An arginine projects from a helix of the target, a bacterial XRE family transcriptional regulator, and offers a positive charge beside a patch of alanine and leucine side chains. An aspartate and a short loop lie further along the same face. The binder is an 89-residue minibinder that meets this site with a four-stranded sheet.

Target sequence: MPRRFIDWEKTGRALELLRGDNLNLRRYVCHELNCENGNCSGDCSTCTYDMDNRISRSELGSVFHVSENVVANWEHGITPVGLDDLLFYCEIAQVALEDIIVYR

Starting binder sequence: SRMEELLRERGLELVSFVVVPVGPGTYIYDAEAKRDKKYVDVAAHVVNGEIVGVRVEYYSEEPFTEEELREMVREAVEAIEEYIREEAQ

Folding the sequences together gives this model.
């Protein structure tokens, strides 16, 4: 089997799409943000956080304890996302790693 | 690749194609395509095999006319639609 190399530009784009549109990730980020401020009832039908809103880079960065610039660098392929962060990302988004990694 | 062929039939060159799961039966099909130095990135929101929304980004070193942009977006969306149709068969 030939050795495969990760295409970090395309993999970063996949991460950007997850941040924008993955519903499990939105739910996780919503709970983290609302629980920190004490306003989460646990009932999403009454929640003021709009689940149709896309997660900002800043919001995602808060969950991963990195700056929005670090998130932007991951998404543009400037800095490869670390393995621990990638695995956690996949866990909270409920996607398989192989669905996100793009190879050259 | 098949998306490359579908885009080429429509006068576009494939730059990037990714498909990501975003919920139950829900995927984003993201195709970036170019013609000369003009680029469109079409992210199709697909639910159970049907496009329910599209987000478009575009960029180039030269100005897009509105007509040219509309044409490139239409061609990219049609390629994604055909790709999805073929997957269902």
């Amino acid at each position: 089997m030939p050795r495969r190399f990760i295409d970090w530009e395309k993999t970063g784009r996949a991460l950007e799409l997850l941040r924008g549109d993955n519903l499990n990730l939105r739910r996780y980020v919503c709970h983290e943000l609302n629980c920190e401020n004490g306003n989460c009832s646990g009932d999403c039908s009454t929640c003021t956080y709009d689940m149709d809103n896309r997660i900002s880079r800043s919001e995602l960065g808060s969950v991963f304890h990195v700056s929005e610039n670090v998130v932007a660098n991951w998404e543009h392929g400037i800095t490869p996302v670390g393995l621990d962060d990638l695995l956690f990302y996949c866990e909270i988004a409920q996607v398989a790693l192989e669905d996100i990694i793009v190879y050259r | 690749s098949r998306m490359e062929e579908l885009l080429r039939e429509r006068g576009l060159e494939l730059v990037s194609f990714v498909v990501v799961p975003v919920g139950p039966g829900t995927y984003i099909y993201d195709a970036e395509a170019k013609r000369d130095k003009k680029y469109v990135d079409v992210a199709a929101h697909v639910v159970n095999g049907e496009i329910v929304g599209v987000r478009v980004e575009y960029y180039s070193e030269e100005p897009f006319t509105e007509e040219e942009l509309r044409e490139m977006v239409r061609e990219a969306v049609e390629a994604i639609e055909e790709y999805i149709r073929e997957e269902a068969q």

Every structure here is computed, and the effect of each substitution is inferred from those predictions, not measured.

At the start, binder V20 and P21 on strand 1 cover target A14, L17, V95 and D99, while the backbone around binder P21 and V22 hydrogen-bonds to target N22 and L23. Binder I28 rests against target L17 and D21. Binder D30 and D41 form salt bridges with that arginine, target R13, and binder R55 forms one with target D21. Each step modifies the incumbent, the best design so far, and is compared with it.

Step 1. Once T26->A is introduced, the predicted interaction with the target strengthens. Neither threonine nor alanine at this strand 2 position keeps any lasting contact with the target, so the contacts do not explain the gain. The variant becomes the incumbent.

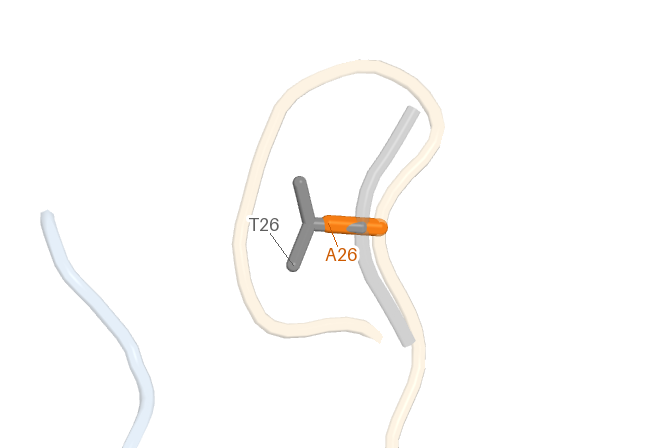
T26->A, with no target residue near enough to draw; in all close-ups the old side chain is gray, the new one orange and target residues blue. Throughout, dashed lines are the polar contacts of just the one model drawn; the text goes by what most predictions agree on, which may be fewer bonds.

Step 2. For predicted binding, D41->R is roughly neutral. On strand 3, the aspartate's salt bridge to target R13 gives way to an arginine that lies against R13, like charge beside like, but also pairs with target E16. Meanwhile binder E32 picks up a salt bridge to R13. These new pairings plausibly offset the lost one. The incumbent stays.

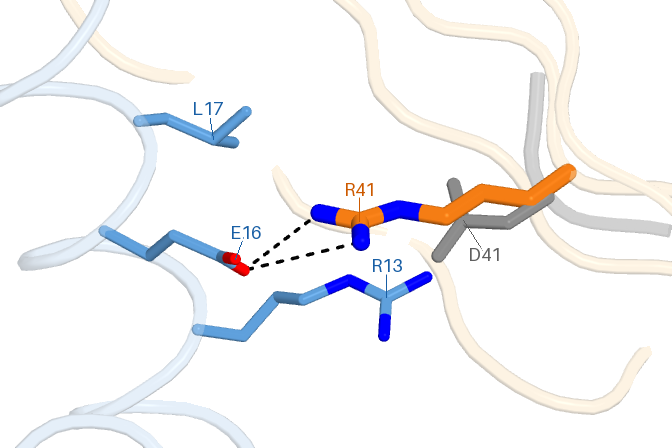
D41->R with target R13, E16 and L17.

Step 3. The effect of H45->V on computed binding is strongly negative. This strand 3 position has no persistent target contact before or after the change, which leaves the size of the loss unexplained. H45 is retained.

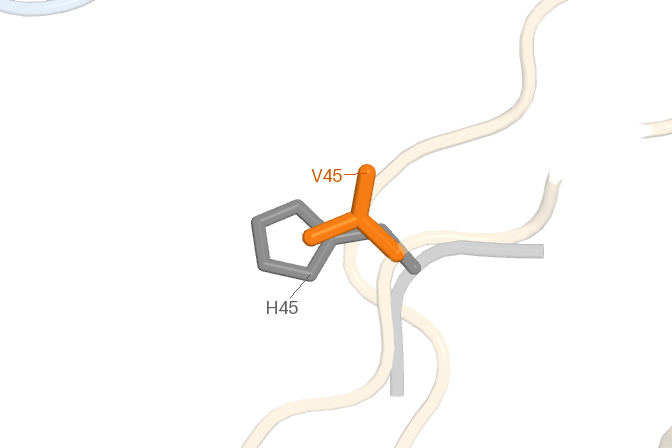
H45->V, with no target residue within drawing range.

Step 4. Swapped into the incumbent together, D41->Y, A43->G and R55->K severely impair predicted binding. The complex can no longer be modelled with confidence. Previously, binder D41 and R55 paired with target R13 and D21, and A43 grazed target L17. Tyrosine removes a charge, glycine tends to loosen a strand, and lysine has less reach than arginine, but their effects cannot be separated. All are dropped.

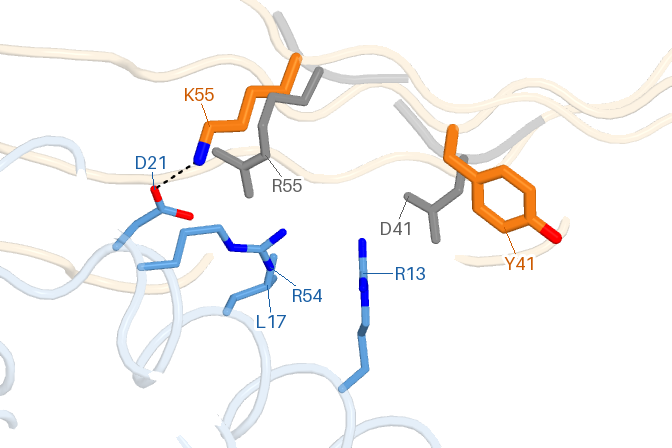
R55->K and D41->Y with target R13, L17, D21 and R54.

Step 5. The V22->M variant, modelled with the target, is seemingly a weaker binder. Valine sits against target D21 and N22, with its backbone hydrogen-bonded to that of L23. Methionine extends to target L17 and L18 as well, but the backbone bond disappears. The added hydrophobic contact apparently does not make up for disturbing the edge of strand 1. V22 stays.

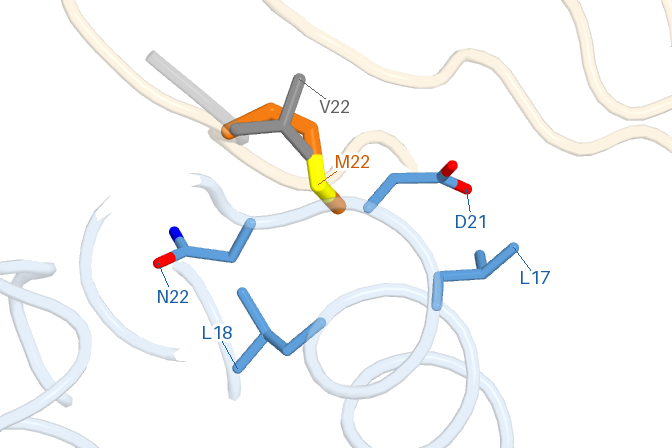
V22->M with target L17, L18, D21 and N22.

Step 6. Introduce V20->T, P21->N and A43->G, and the result is a steep decline in predicted binding. No reliable placement of the binder emerges. In the incumbent, V20 covers target A14 and L17, and P21 lies against V95 and D99 while its backbone bonds to N22. Making both polar may spoil that fit, although the glycine could also contribute. The set is discarded.

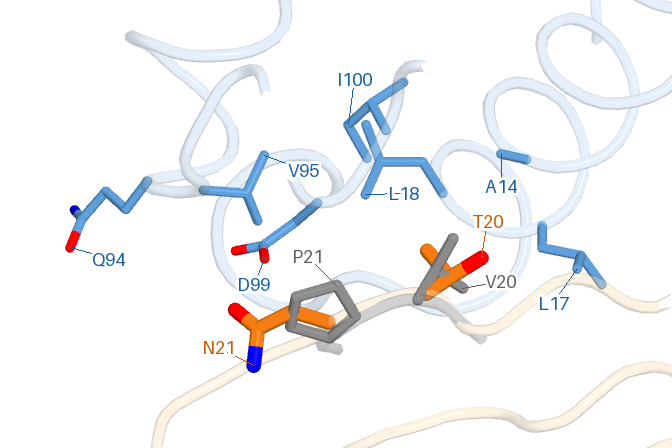
V20->T and P21->N, laid onto the earlier design's pose, with target A14, L17, L18, Q94, V95, D99 and I100.

Step 7. Once I28->A is introduced, the modelled interaction weakens. Isoleucine reaches from strand 2 to target L17 and D21, whereas alanine only brushes D21. In this background the smaller side chain probably leaves the leucine less well covered. The incumbent is unchanged.

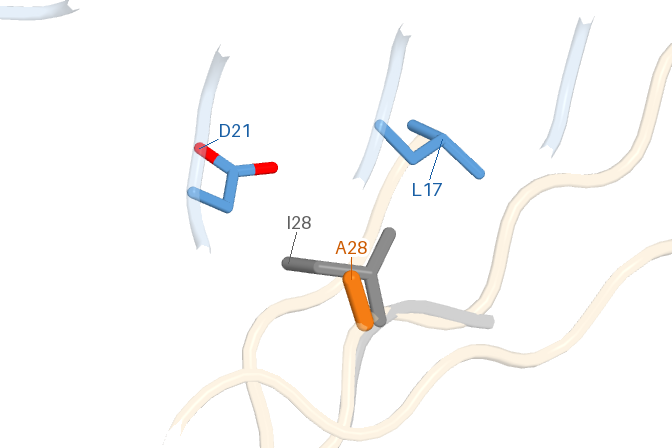
I28->A with target L17 and D21.

Step 8. For predicted binding, D41->S is detrimental. The salt bridge to target R13 shrinks to a glancing contact. Unlike the arginine of step 2, serine comes with no replacement charge pair, which may be why the loss shows here. D41 is kept.

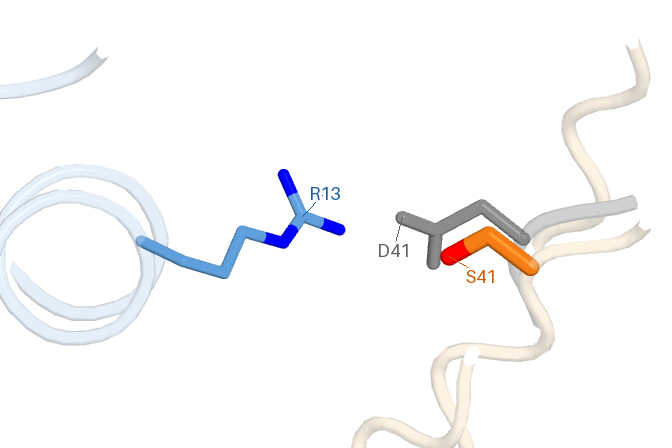
D41->S with target R13.

Step 9. The effect of R55->M on computed binding is sharply negative. On strand 4, methionine preserves the arginine's contact with target R54 and removes the like-charge clash with it, but cannot form the salt bridge to target D21. That bridge appears to be worth much more than the repulsion costs. R55 remains.

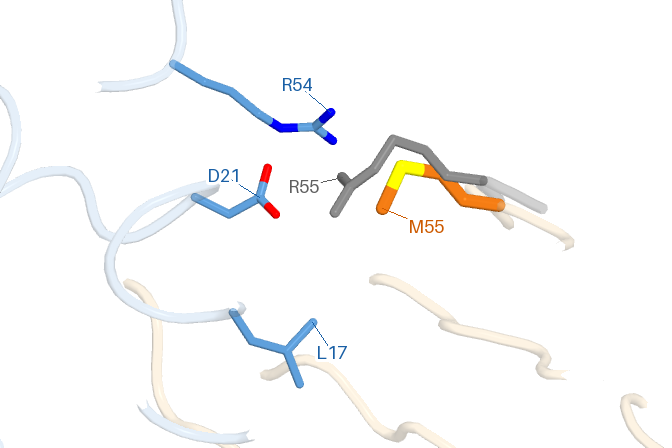
R55->M with target L17, D21 and R54.

Step 10. Placed in the incumbent, V22->F greatly impairs predicted binding. The binder's position becomes too uncertain for contacts to be read. Taken with the methionine result, this suggests there is little room for bulk where the binder backbone approaches target N22 and L23. The substitution is rejected.

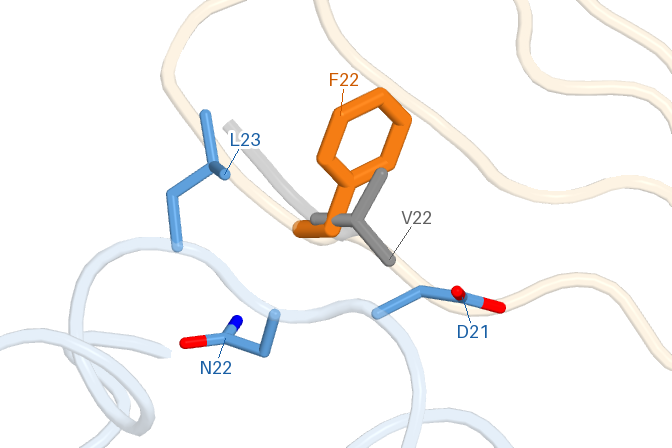
V22->F with target D21, N22 and L23.

Step 11. The I28->K variant is, in the model, a much weaker binder. It yields no trustworthy arrangement of the complex. Although target D21 is a potential partner for lysine, this position also faces target L17, and a charge may be hard to bury against that leucine. I28 stays for this round.

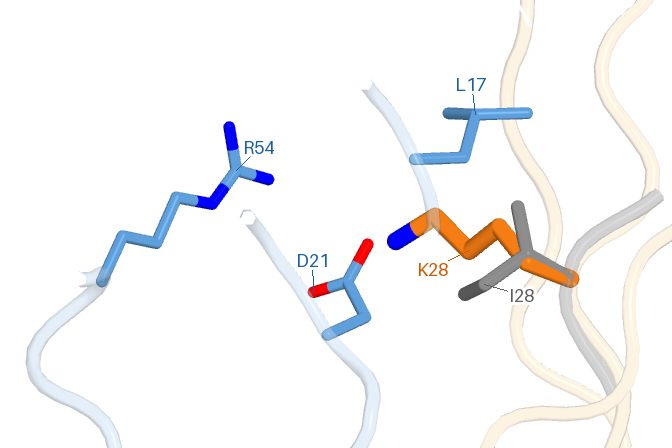
I28->K with target L17, D21 and R54.

Step 12. Introduce R55->H, and what follows is a large drop in predicted binding. The binder no longer docks convincingly. Histidine is shorter than arginine and mostly uncharged at neutral pH, so, like methionine, it is presumably a poor partner for target D21. The incumbent holds.

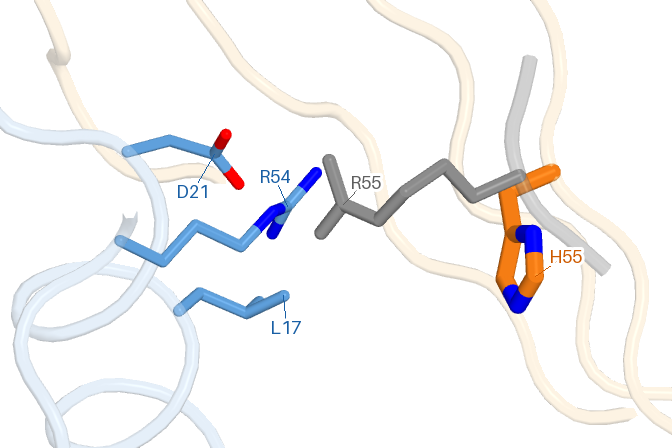
R55->H with target L17, D21 and R54.

Step 13. Once V15->P, I28->A and H45->V are introduced together, the predicted interaction strengthens. Proline, in a binder loop, skims target K10 just as valine does. A28 now maintains contact with target L17 and D21, V45 comes to rest against D21, and binder V18 gains contact with target A14 and L17.

I28->A and H45->V each lower predicted binding alone, so their effect depends on context. The smaller side chains may jointly let the sheet settle closer to the helix, or the proline may reshape the approach to strand 1. No variant distinguishes these possibilities. All three substitutions enter the incumbent.

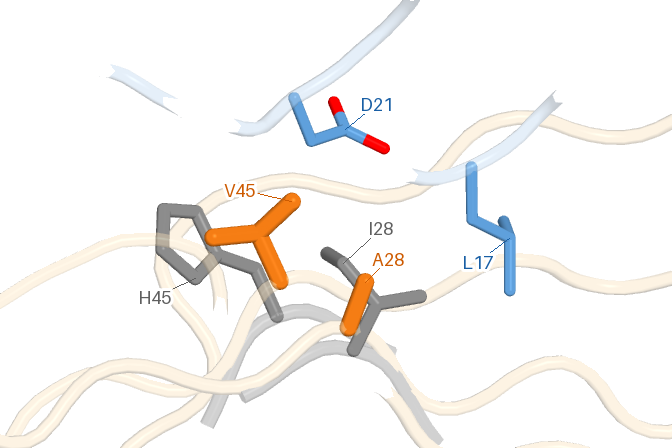
I28->A and H45->V with target L17 and D21.

Step 14. For predicted binding, V18->I is beneficial. Valine on strand 1 already touches target R13, A14 and L17. Isoleucine keeps these contacts and extends to K10, and the backbone of binder P15 gains a hydrogen bond to K10. The added carbon likely fills space along the helix while preserving the branched shape that suits a strand. This variant is the new incumbent.

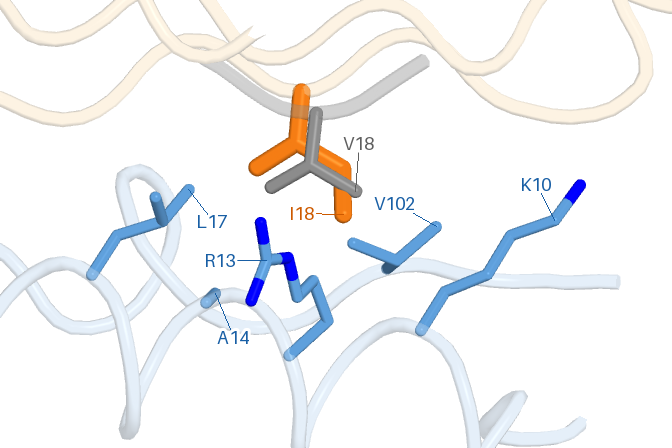
V18->I with target K10, R13, A14, L17 and V102.

Step 15. The effect of D41->S on computed binding, in this updated background, is strongly negative. Serine again makes only marginal contact with target R13 where aspartate forms a salt bridge. The loss is larger than in step 8, so the closer hydrophobic fit does not seem to make this charge pair dispensable. D41 is retained.

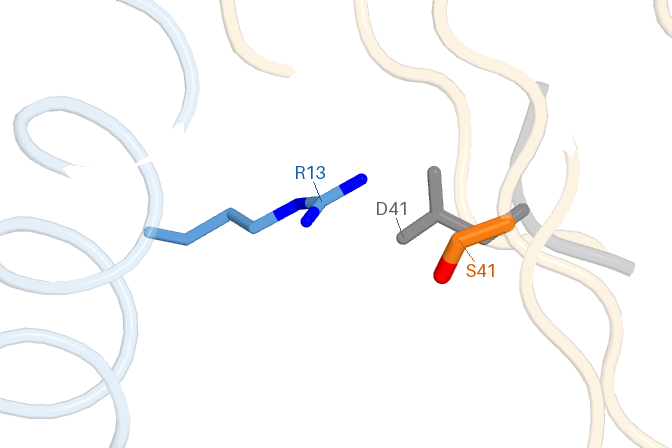
D41->S in the updated background, with target R13.

Step 16. Swapped in as a group, I18->H, V19->I and R55->M badly impair predicted binding. The model finds no dependable binding position. Histidine puts a polar ring where I18 lines the target helix, and V19 has only a faint contact with target D99 to begin with. R55->M is very costly alone in step 9 and might suffice here, so the other two cannot be judged individually. None is kept.

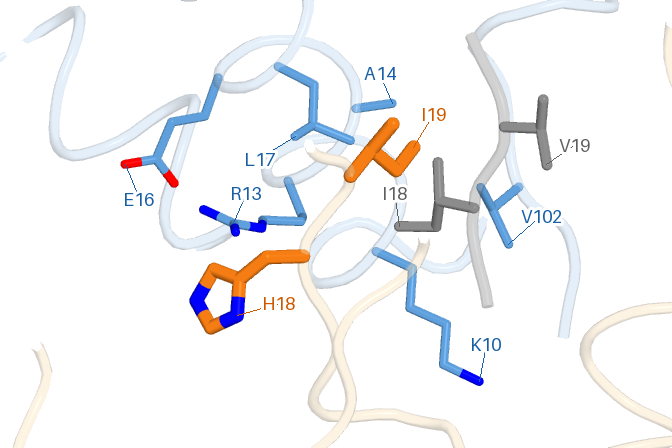
I18->H and V19->I, laid onto the earlier design's pose, with target K10, R13, A14, E16, L17 and V102.

Step 17. The V22->S variant, modelled in complex, appears to be a far weaker binder. Serine keeps the backbone bond to target L23 and the contact with D21, but loses touch with N22. Elsewhere, binder A28 gains contact with target D21, while binder E57 loses both its salt bridge to target R13 and its proximity to the like-charged E16. The backbone bond alone seems insufficient: with larger and smaller replacements both faring worse, valine's compact, nonpolar shape probably matters too. V22 remains.

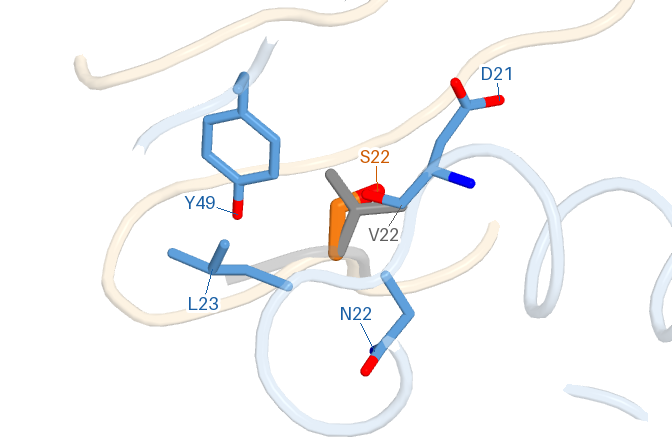
V22->S with target D21, N22, L23 and Y49.

Step 18. Introduce S16->N, and the outcome is a pronounced decline in predicted binding. Both side chains lie against target K10 from strand 1, so the local contact explains little. Further away, binder V45 and R55 acquire contacts with target Y49 and M51, respectively, and binder E57 again loses its bridge to R13. This hints that the whole binder shifts. S16 is kept.

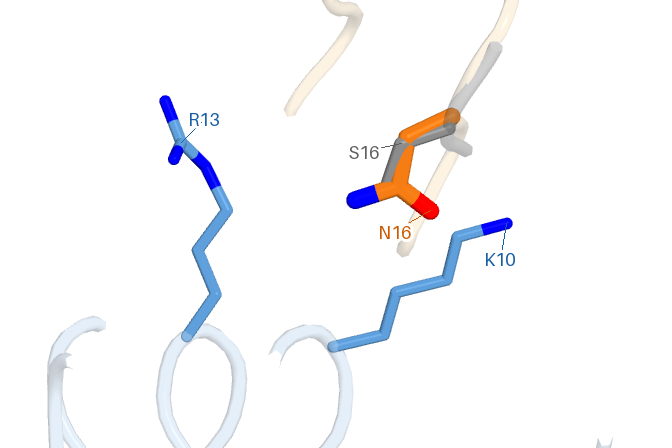
S16->N with target K10 and R13.

The best design overall is the incumbent from step 14, carrying V15->P, V18->I, T26->A, I28->A and H45->V. Its interface is modelled with confidence, and its predicted binding is far better than that of the starting design.

Final binder sequence: SRMEELLRERGLELPSFIVVPVGPGAYAYDAEAKRDKKYVDVAAVVVNGEIVGVRVEYYSEEPFTEEELREMVREAVEAIEEYIREEAQ

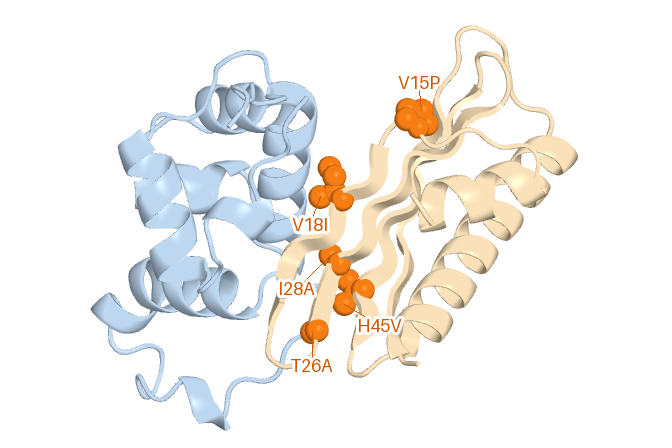
The whole final complex, with the target pale blue, the binder pale orange and side chains that differ from the start as orange spheres.

The predictions favor a binder that lays a hydrophobic strand along the target helix, with branched side chains at binder positions 18 and 20 covering target A14 and L17. One end is held at target K10 by the backbone of binder P15, with a small serine at 16. At the other, binder P21 and a compact valine at 22 bring the backbone to target N22 and L23. Charge pairs flank this strip: binder D30, D41 and E57 around target R13, and binder R55 reaching target D21 despite the nearby target R54. Alanine at binder position 26 is preferred for reasons the contacts do not reveal, while A28 and V45 are favored only as a set with P15.

The predictions disfavor a bulky or small polar side chain at binder position 22, lysine at 28, asparagine at 16, a neutral replacement for R55, and loss of the D41 salt bridge without a compensating charge pair.